Scientist: The target is the endoribonuclease YbeY: MIEVNIHTRGWYKLVGKPKTSAKRVIRFCLSELDITKYDPKVFVVLANDALLLELNSQYRGIHKATNVLSFSYEKLSPGCCLGEIYLSMERIAEESLEMDVAVRSHFFHMLIHGMLHILGYDHEEPEEAITMQALEVGLLAKLGIRNPYVPRET

The starting design is a 63-residue minibinder: MKKLFKRFKRLFLKEYKEFSEKFGGPAFATFFLLFVRKFKDAENFSDEELVEKAKEFFKEVAR

Co-folded model of the target and the binder:
């Protein structure tokens, strides 16, 4: 069960069919990781800097907006409430311009990043970071998106 | 707030999942944020009172 809430209406201008696209990317992740059979509940909130600032301040004590904020609730099991992924519209728009990448590509990357986090992947340790990054790159490649961790400038 | 969120999650996450599937409503972390704004003394609630107030508040924020 994948639910997507459009908290901030500006998302419709930022990406085409943001709700449909988010659901497809999350389902794609479940399929590629062979966990569709668990039918986990994943909630995605397409929001803005103001909401992510509030959440980041309240839950982490960090008084700053962020591009993605994830809440991991239950371990993977049939019908579990796996977690929630919050995305900031402004951060994704600005970062896409800074990185010179398509907004839709960066949006998909942030969804995958958040999804791996609620599944329990992490990047606090170097080996964990390598594993998580490799999964992100592989999933993005299957969506036709270049490796975001390789600089484009030369 | 971390202790209260862990307690709120332990007591209400399963039921909230069922409520949100049937009636819609905000994501759980957003719901908790709104809840603690409404009930500033929530850390002093009993477990029963916390769940009861959470159910009442869900009805207010769900349409």
């Amino acid at each position: 069960m994948i639910e997507v809430n459009i908290h901030t209406r500006g998302w419709y201008k930022l990406v085409g069919k943001p709700k449909t696209s988010a659901k497809r990317v999350i389902r794609f992740c479940l399929s590629e990781l062979d966990i569709t059979k668990y039918d986990p509940k994943v909630f995605v909130v397409l929001a803005n800097d103001a909401l992510l600032l509030e959440l980041n301040s309240q839950y982490r004590g960090i008084h700053k907006a962020t591009n993605v904020l994830s809440f991991s609730y239950e371990k993977l099991s049939p019908g579990c409430c796996l977690g929630e992924i919050y995305l900031s519209m402004e951060r994704i728009a600005e970062e896409s311009l800074e990185m010179d990448v398509a907004v839709r590509s960066h949006f998909f990357h942030m969804l995958i990043h958040g999804m791996l986090h609620i599944l329990g992947y992490d990047h606090e340790e170097p080996e964990e970071a390598i594993t998580m990054q490799a999964l992100e790159v592989g999933l993005l490649a299957k969506l036709g998106i270049r490796n975001p961790y390789v600089p484009r400038e030369t | 707030m971390k202790k209260l969120f862990k307690r709120f999650k332990r007591l209400f996450l399963k039921e909230y999942k069922e409520f949100s599937e049937k009636f819609g409503g905000p994501a759980f972390a957003t719901f908790f944020l709104l809840f603690v704004r409404k009930f500033k003394d929530a850390e002093n609630f009993s477990d029963e009172e916390l769940v009861e107030k959470a159910k009442e508040f869900f009805k207010e924020v769900a349409r």

Where do they meet?

Colleague: The site on YbeY spans a helix bearing Glu54, Gln58 and Tyr59, strands bearing Phe43, Phe71, Glu84 and Tyr86, and loop residues including Tyr73 and Cys81. The binder mainly presents its first two helices. All structures and outcomes here are computed predictions, not measurements.

Scientist: How do F5L, K9E, F28Y and T30I together alter recognition of the target?

Colleague: Predicted recognition worsens greatly. Originally, binder Phe5, Lys9 and Phe28 lie against target Tyr73, and binder Thr30 hydrogen-bonds to target Tyr86. Isoleucine lacks threonine's hydroxyl, which may matter, but the candidate has no reliable pose and no single mutation can be blamed.

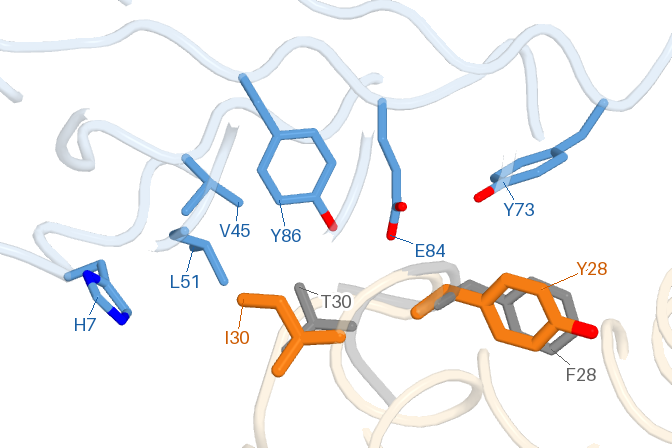
T30I and F28Y near target Tyr73, Glu84 and Tyr86, with old side chains gray, new ones orange and target residues blue. The close-ups each come from a single predicted structure, whose polar contacts are dashed; a bond that most other predictions lack is treated as absent in the text.

Scientist: Judge the A27F candidate: does binding drop?

Colleague: Yes, it is predicted to drop. Ala27, in a binder loop, rests against target Phe43 and Glu84. A phenyl ring may be too bulky there, though its placement is uncertain.

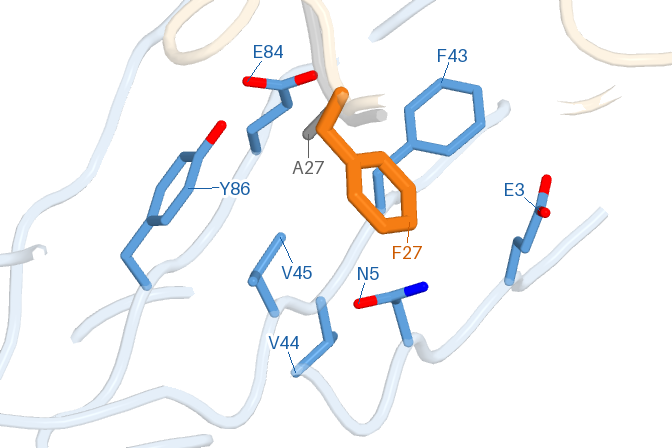
A27F beside target Phe43, Val45 and Glu84.

Scientist: Say what K2L, F5W, K17R and F28N do to the interaction.

Colleague: They loosen the modelled interaction, leaving no dependable pose. Beforehand, binder Lys17 reaches target Lys41 and Cys81, and both replaced phenylalanines meet target Tyr73. Small, polar asparagine may forfeit aromatic packing, but its effect isn't isolated.

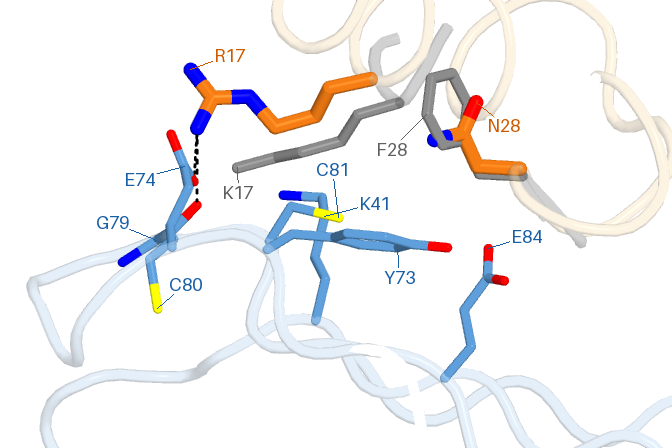
K17R and F28N near target Lys41, Tyr73 and Cys81.

Scientist: Is binding impaired by F32A?

Colleague: Not at all; predicted binding is enhanced, and this becomes the working design. Phe32, on the binder's second helix, leans on target Tyr59, which alanine only grazes. Binder Leu33 gains contact with target Glu54, while binder Lys17 loses its packing against target Lys41. Removing the ring may let the helix settle better.

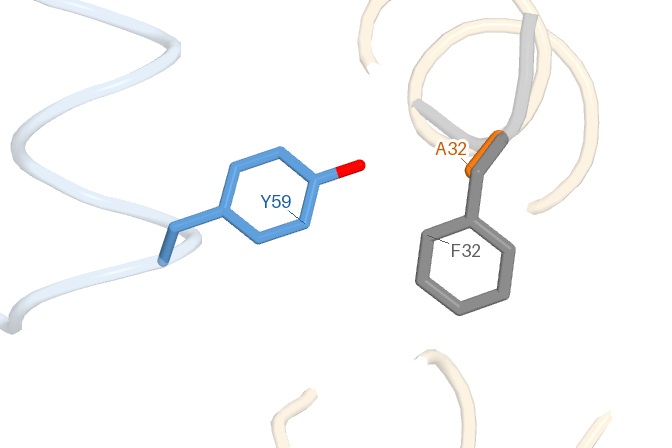
F32A beside target Tyr59.

Scientist: What happens to binding when the binder also carries Y16W?

Colleague: Binding is expected to improve greatly, so the mutation stays. Tyr16, on the binder's first helix, has no lasting target contact, whereas tryptophan reaches target Lys41, Phe43 and Cys81. Its larger ring probably covers nonpolar surface that tyrosine leaves open. Binder Leu13 and Lys17 gain packing too.

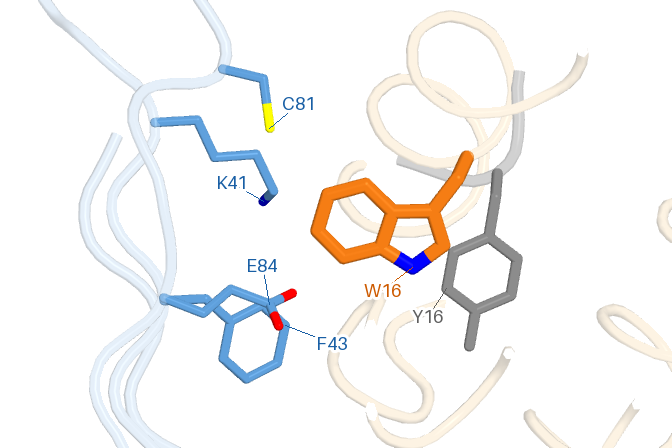
Y16W near target Lys41, Phe43 and Cys81.

Scientist: True or false: relative to the working design, F5Y, K9F, K17L and L33V would favor binding.

Colleague: True, by prediction, and all are carried forward. Binder Tyr5 hydrogen-bonds to target Gln58, binder Phe9 spans target Tyr59 and Tyr73, and binder Leu17 meets target Phe43 and Cys81. The binder's smaller Val33 keeps target Gln58 and Tyr59 but gives up Glu54 and Leu55. Replacing lysines with hydrophobic side chains plausibly suits this aromatic surface, though the credit belongs to the set.

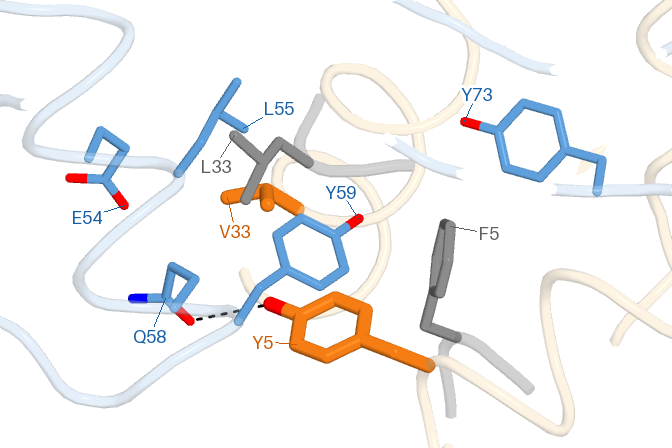
L33V and F5Y near target Glu54, Gln58 and Tyr59.

Scientist: How does T30E alter recognition?

Colleague: Predicted recognition is essentially unchanged, and the working design keeps Thr30. Glutamate preserves the backbone hydrogen bond to target Tyr86, loses the side-chain one, and touches target Leu51. The gains and losses may cancel.

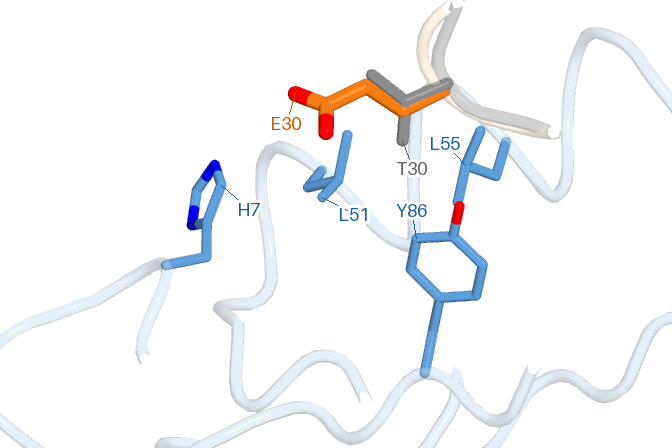
T30E near target Leu51 and Tyr86.

Scientist: Judge A29F: does binding drop?

Colleague: Yes, computed binding drops. Binder Ala29 nestles among target Tyr59, Phe71 and Tyr86, its backbone hydrogen-bonding to target Tyr59, Tyr73 and Glu84. Phenylalanine adds contact with target Leu55, but of those bonds only the one to Glu84 survives. The ring probably pushes the backbone out of position.

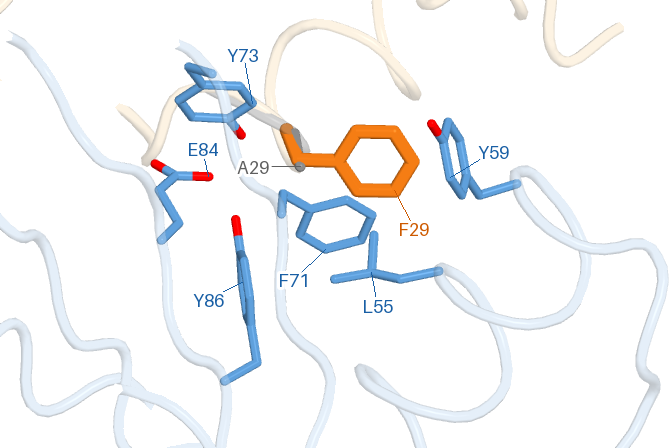
A29F among target Leu55, Tyr59, Phe71 and Tyr86.

Scientist: Say what M1L, A27N, F28K and A29F do to the interaction.

Colleague: They are predicted to loosen it severely. The candidate cannot be placed with confidence. It repeats the unfavorable A29F and removes the binder's Phe28 ring from target Tyr73, and either could contribute.

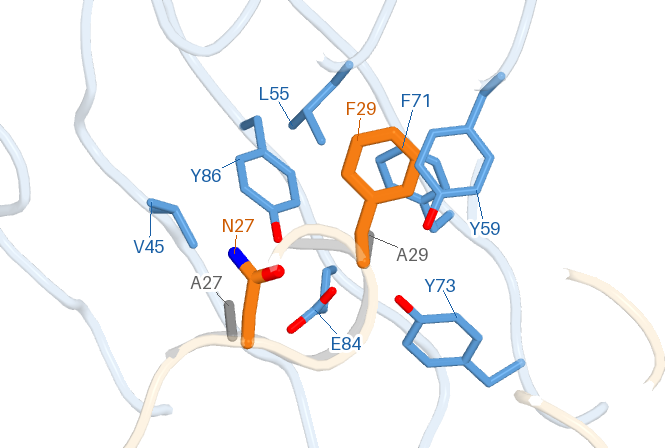
A29F and A27N, with the candidate laid onto the earlier design's pose, near target Val45, Tyr59 and Tyr86.

Scientist: Is binding impaired by F8M?

Colleague: Yes, heavily impaired in the prediction. Neither side chain at binder position 8 steadily touches the target, so direct contacts don't explain it. However, binder Phe9, Leu13 and Trp16 lose contact with target Tyr59, Glu74 and Phe43, respectively. Phe8 may brace the binder's first helix in a way flexible methionine cannot.

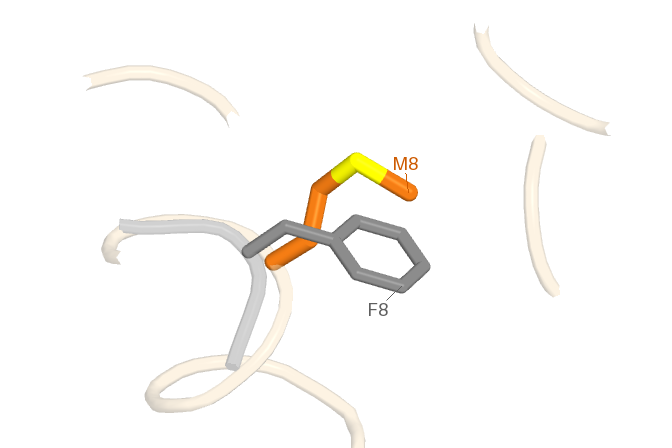
F8M, with no target residue close enough to draw.

Scientist: What happens to binding when the binder carries S20K?

Colleague: It is expected to stay level, so the working design keeps Ser20, which makes no steady target contact. Lysine forms a salt bridge with target Glu3 and lies against target Phe43. Shedding water and immobilizing a long side chain may cost as much as these contacts return.

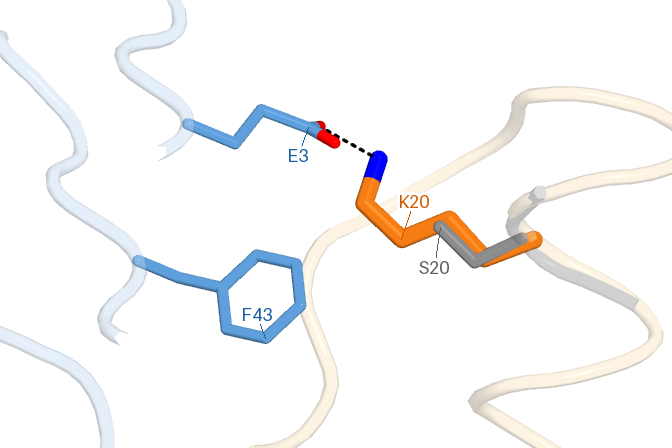
S20K near target Glu3 and Phe43.

Scientist: True or false: M1N, F9D, A27F and A29Y would favor binding.

Colleague: False; they strongly disfavor predicted binding, and no trustworthy pose emerges. Aspartate puts a charge where binder Phe9 meets target Tyr59 and Tyr73, and both alanines become bulky rings. Crowding would fit the earlier results for A27F and A29F, but the causes can't be separated.

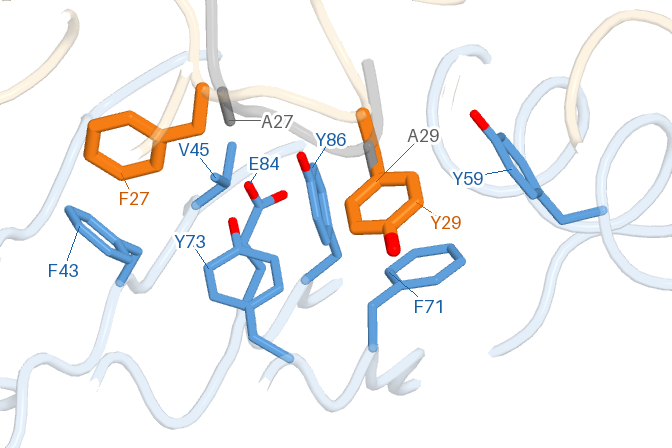
A29Y and A27F near target Phe43, Tyr59 and Tyr86.

Scientist: How do F9L, A27N, R37K and L50I alter recognition?

Colleague: Modelled recognition worsens. Binder Leu9 keeps target Tyr73 but misses Tyr59, and binder Tyr5 loses its hold on target Gln58. Binder Asn27 gains a hydrogen bond to target Asn5, binder Lys37 retains the salt bridge to target Glu54, and binder position 50 stays off the interface. The losses along the first helix may outweigh the new bond.

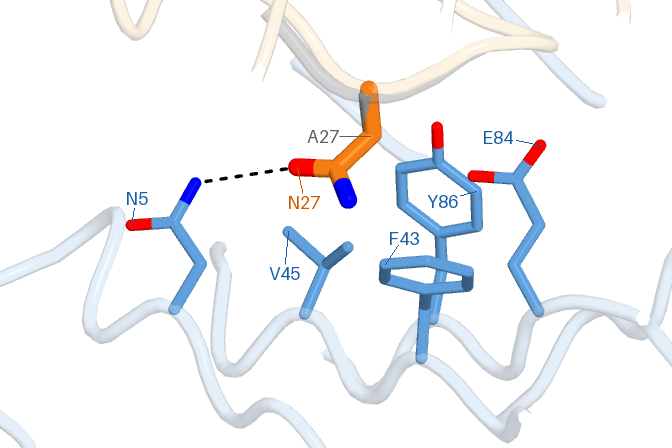
A27N near target Asn5 and Val45.

Scientist: Judge the A29V candidate: does binding drop?

Colleague: Yes, predicted binding drops steeply. Like phenylalanine, valine reaches target Leu55 but loses the backbone hydrogen bonds to target Tyr59 and Tyr73. Even a small branched side chain seems too much here, and valine also suits helices less well than alanine.

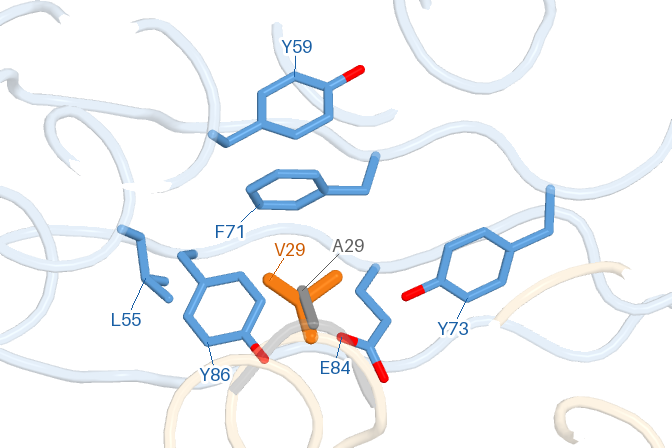
A29V among target Leu55, Tyr59, Phe71 and Tyr73.

Scientist: Say what W16I does to the interaction.

Colleague: It loosens the computed interaction greatly. Binder Trp16 rests on target Phe43, while the isoleucine candidate has no reliable placement. Since tyrosine also fares worse there, the reach of tryptophan's broad ring probably matters more than hydrophobicity alone.

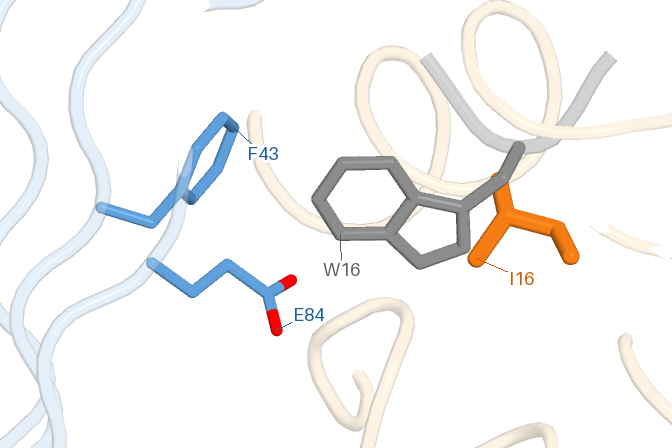
W16I near target Phe43 and Glu84.

Scientist: Is binding impaired by K2G, Y5N, L17E and F28V?

Colleague: Yes, it is predicted to be badly impaired. Binder Glu17 abandons leucine's contacts with target Phe43 and Cys81, and binder Asn5 hydrogen-bonds to target Tyr59 instead of Gln58. Binder Val28 keeps its partners, and position 2 still only brushes the target. A charge beside a nonpolar patch is a plausible cause, though it isn't tested alone.

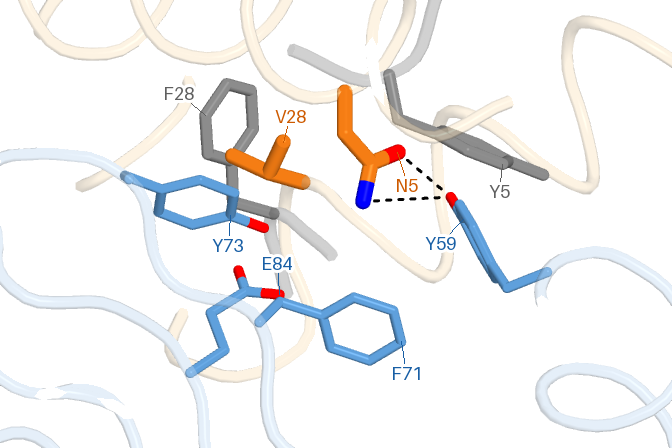
Y5N and F28V, with the old binder laid onto the new pose, near target Tyr59, Tyr73 and Glu84.

Scientist: Which design comes out best overall?

Colleague: The one carrying F5Y, K9F, Y16W, K17L, F32A and L33V. It is predicted to bind far better than the start, with a confidently modelled interface: MKKLYKRFFRLFLKEWLEFSEKFGGPAFATFAVLFVRKFKDAENFSDEELVEKAKEFFKEVAR

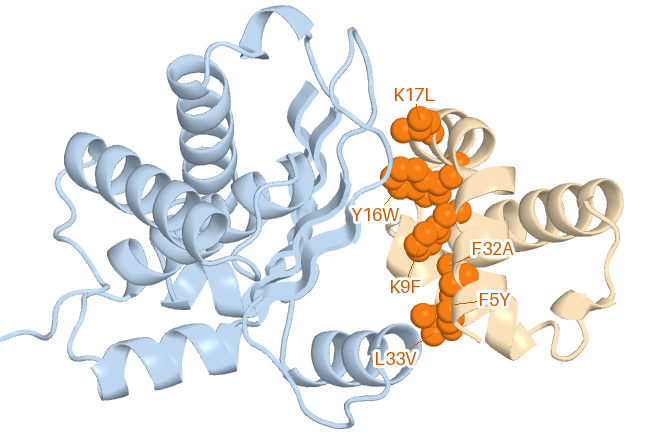
The final complex, with the target pale blue, the binder pale orange and side chains that differ from the start as orange spheres.

Scientist: So what does this target want from a binder?

Colleague: The predictions favor a close approach by the backbone of binder Phe28, Ala29 and Thr30, which hydrogen-bonds to target Tyr59, Tyr73, Glu84 and Tyr86. Further along that binder helix, they favor a small Ala32, with Val33 against the target's helix and a positive residue at 37 facing target Glu54.

On the binder's first helix, they favor Trp16 against target Phe43, aromatic Tyr5 and Phe9 around target Tyr59, and nonpolar Leu13 and Leu17 by target Cys81, though of these only Trp16 is tested alone. Binder Phe8 is worth keeping despite having no steady target contact.

They argue against enlarging binder Ala29, putting a ring at 27 or shrinking Trp16 and, less certainly, against acidic residues at 9 and 17. Extra charges at 20 or 30 bring no clear predicted gain.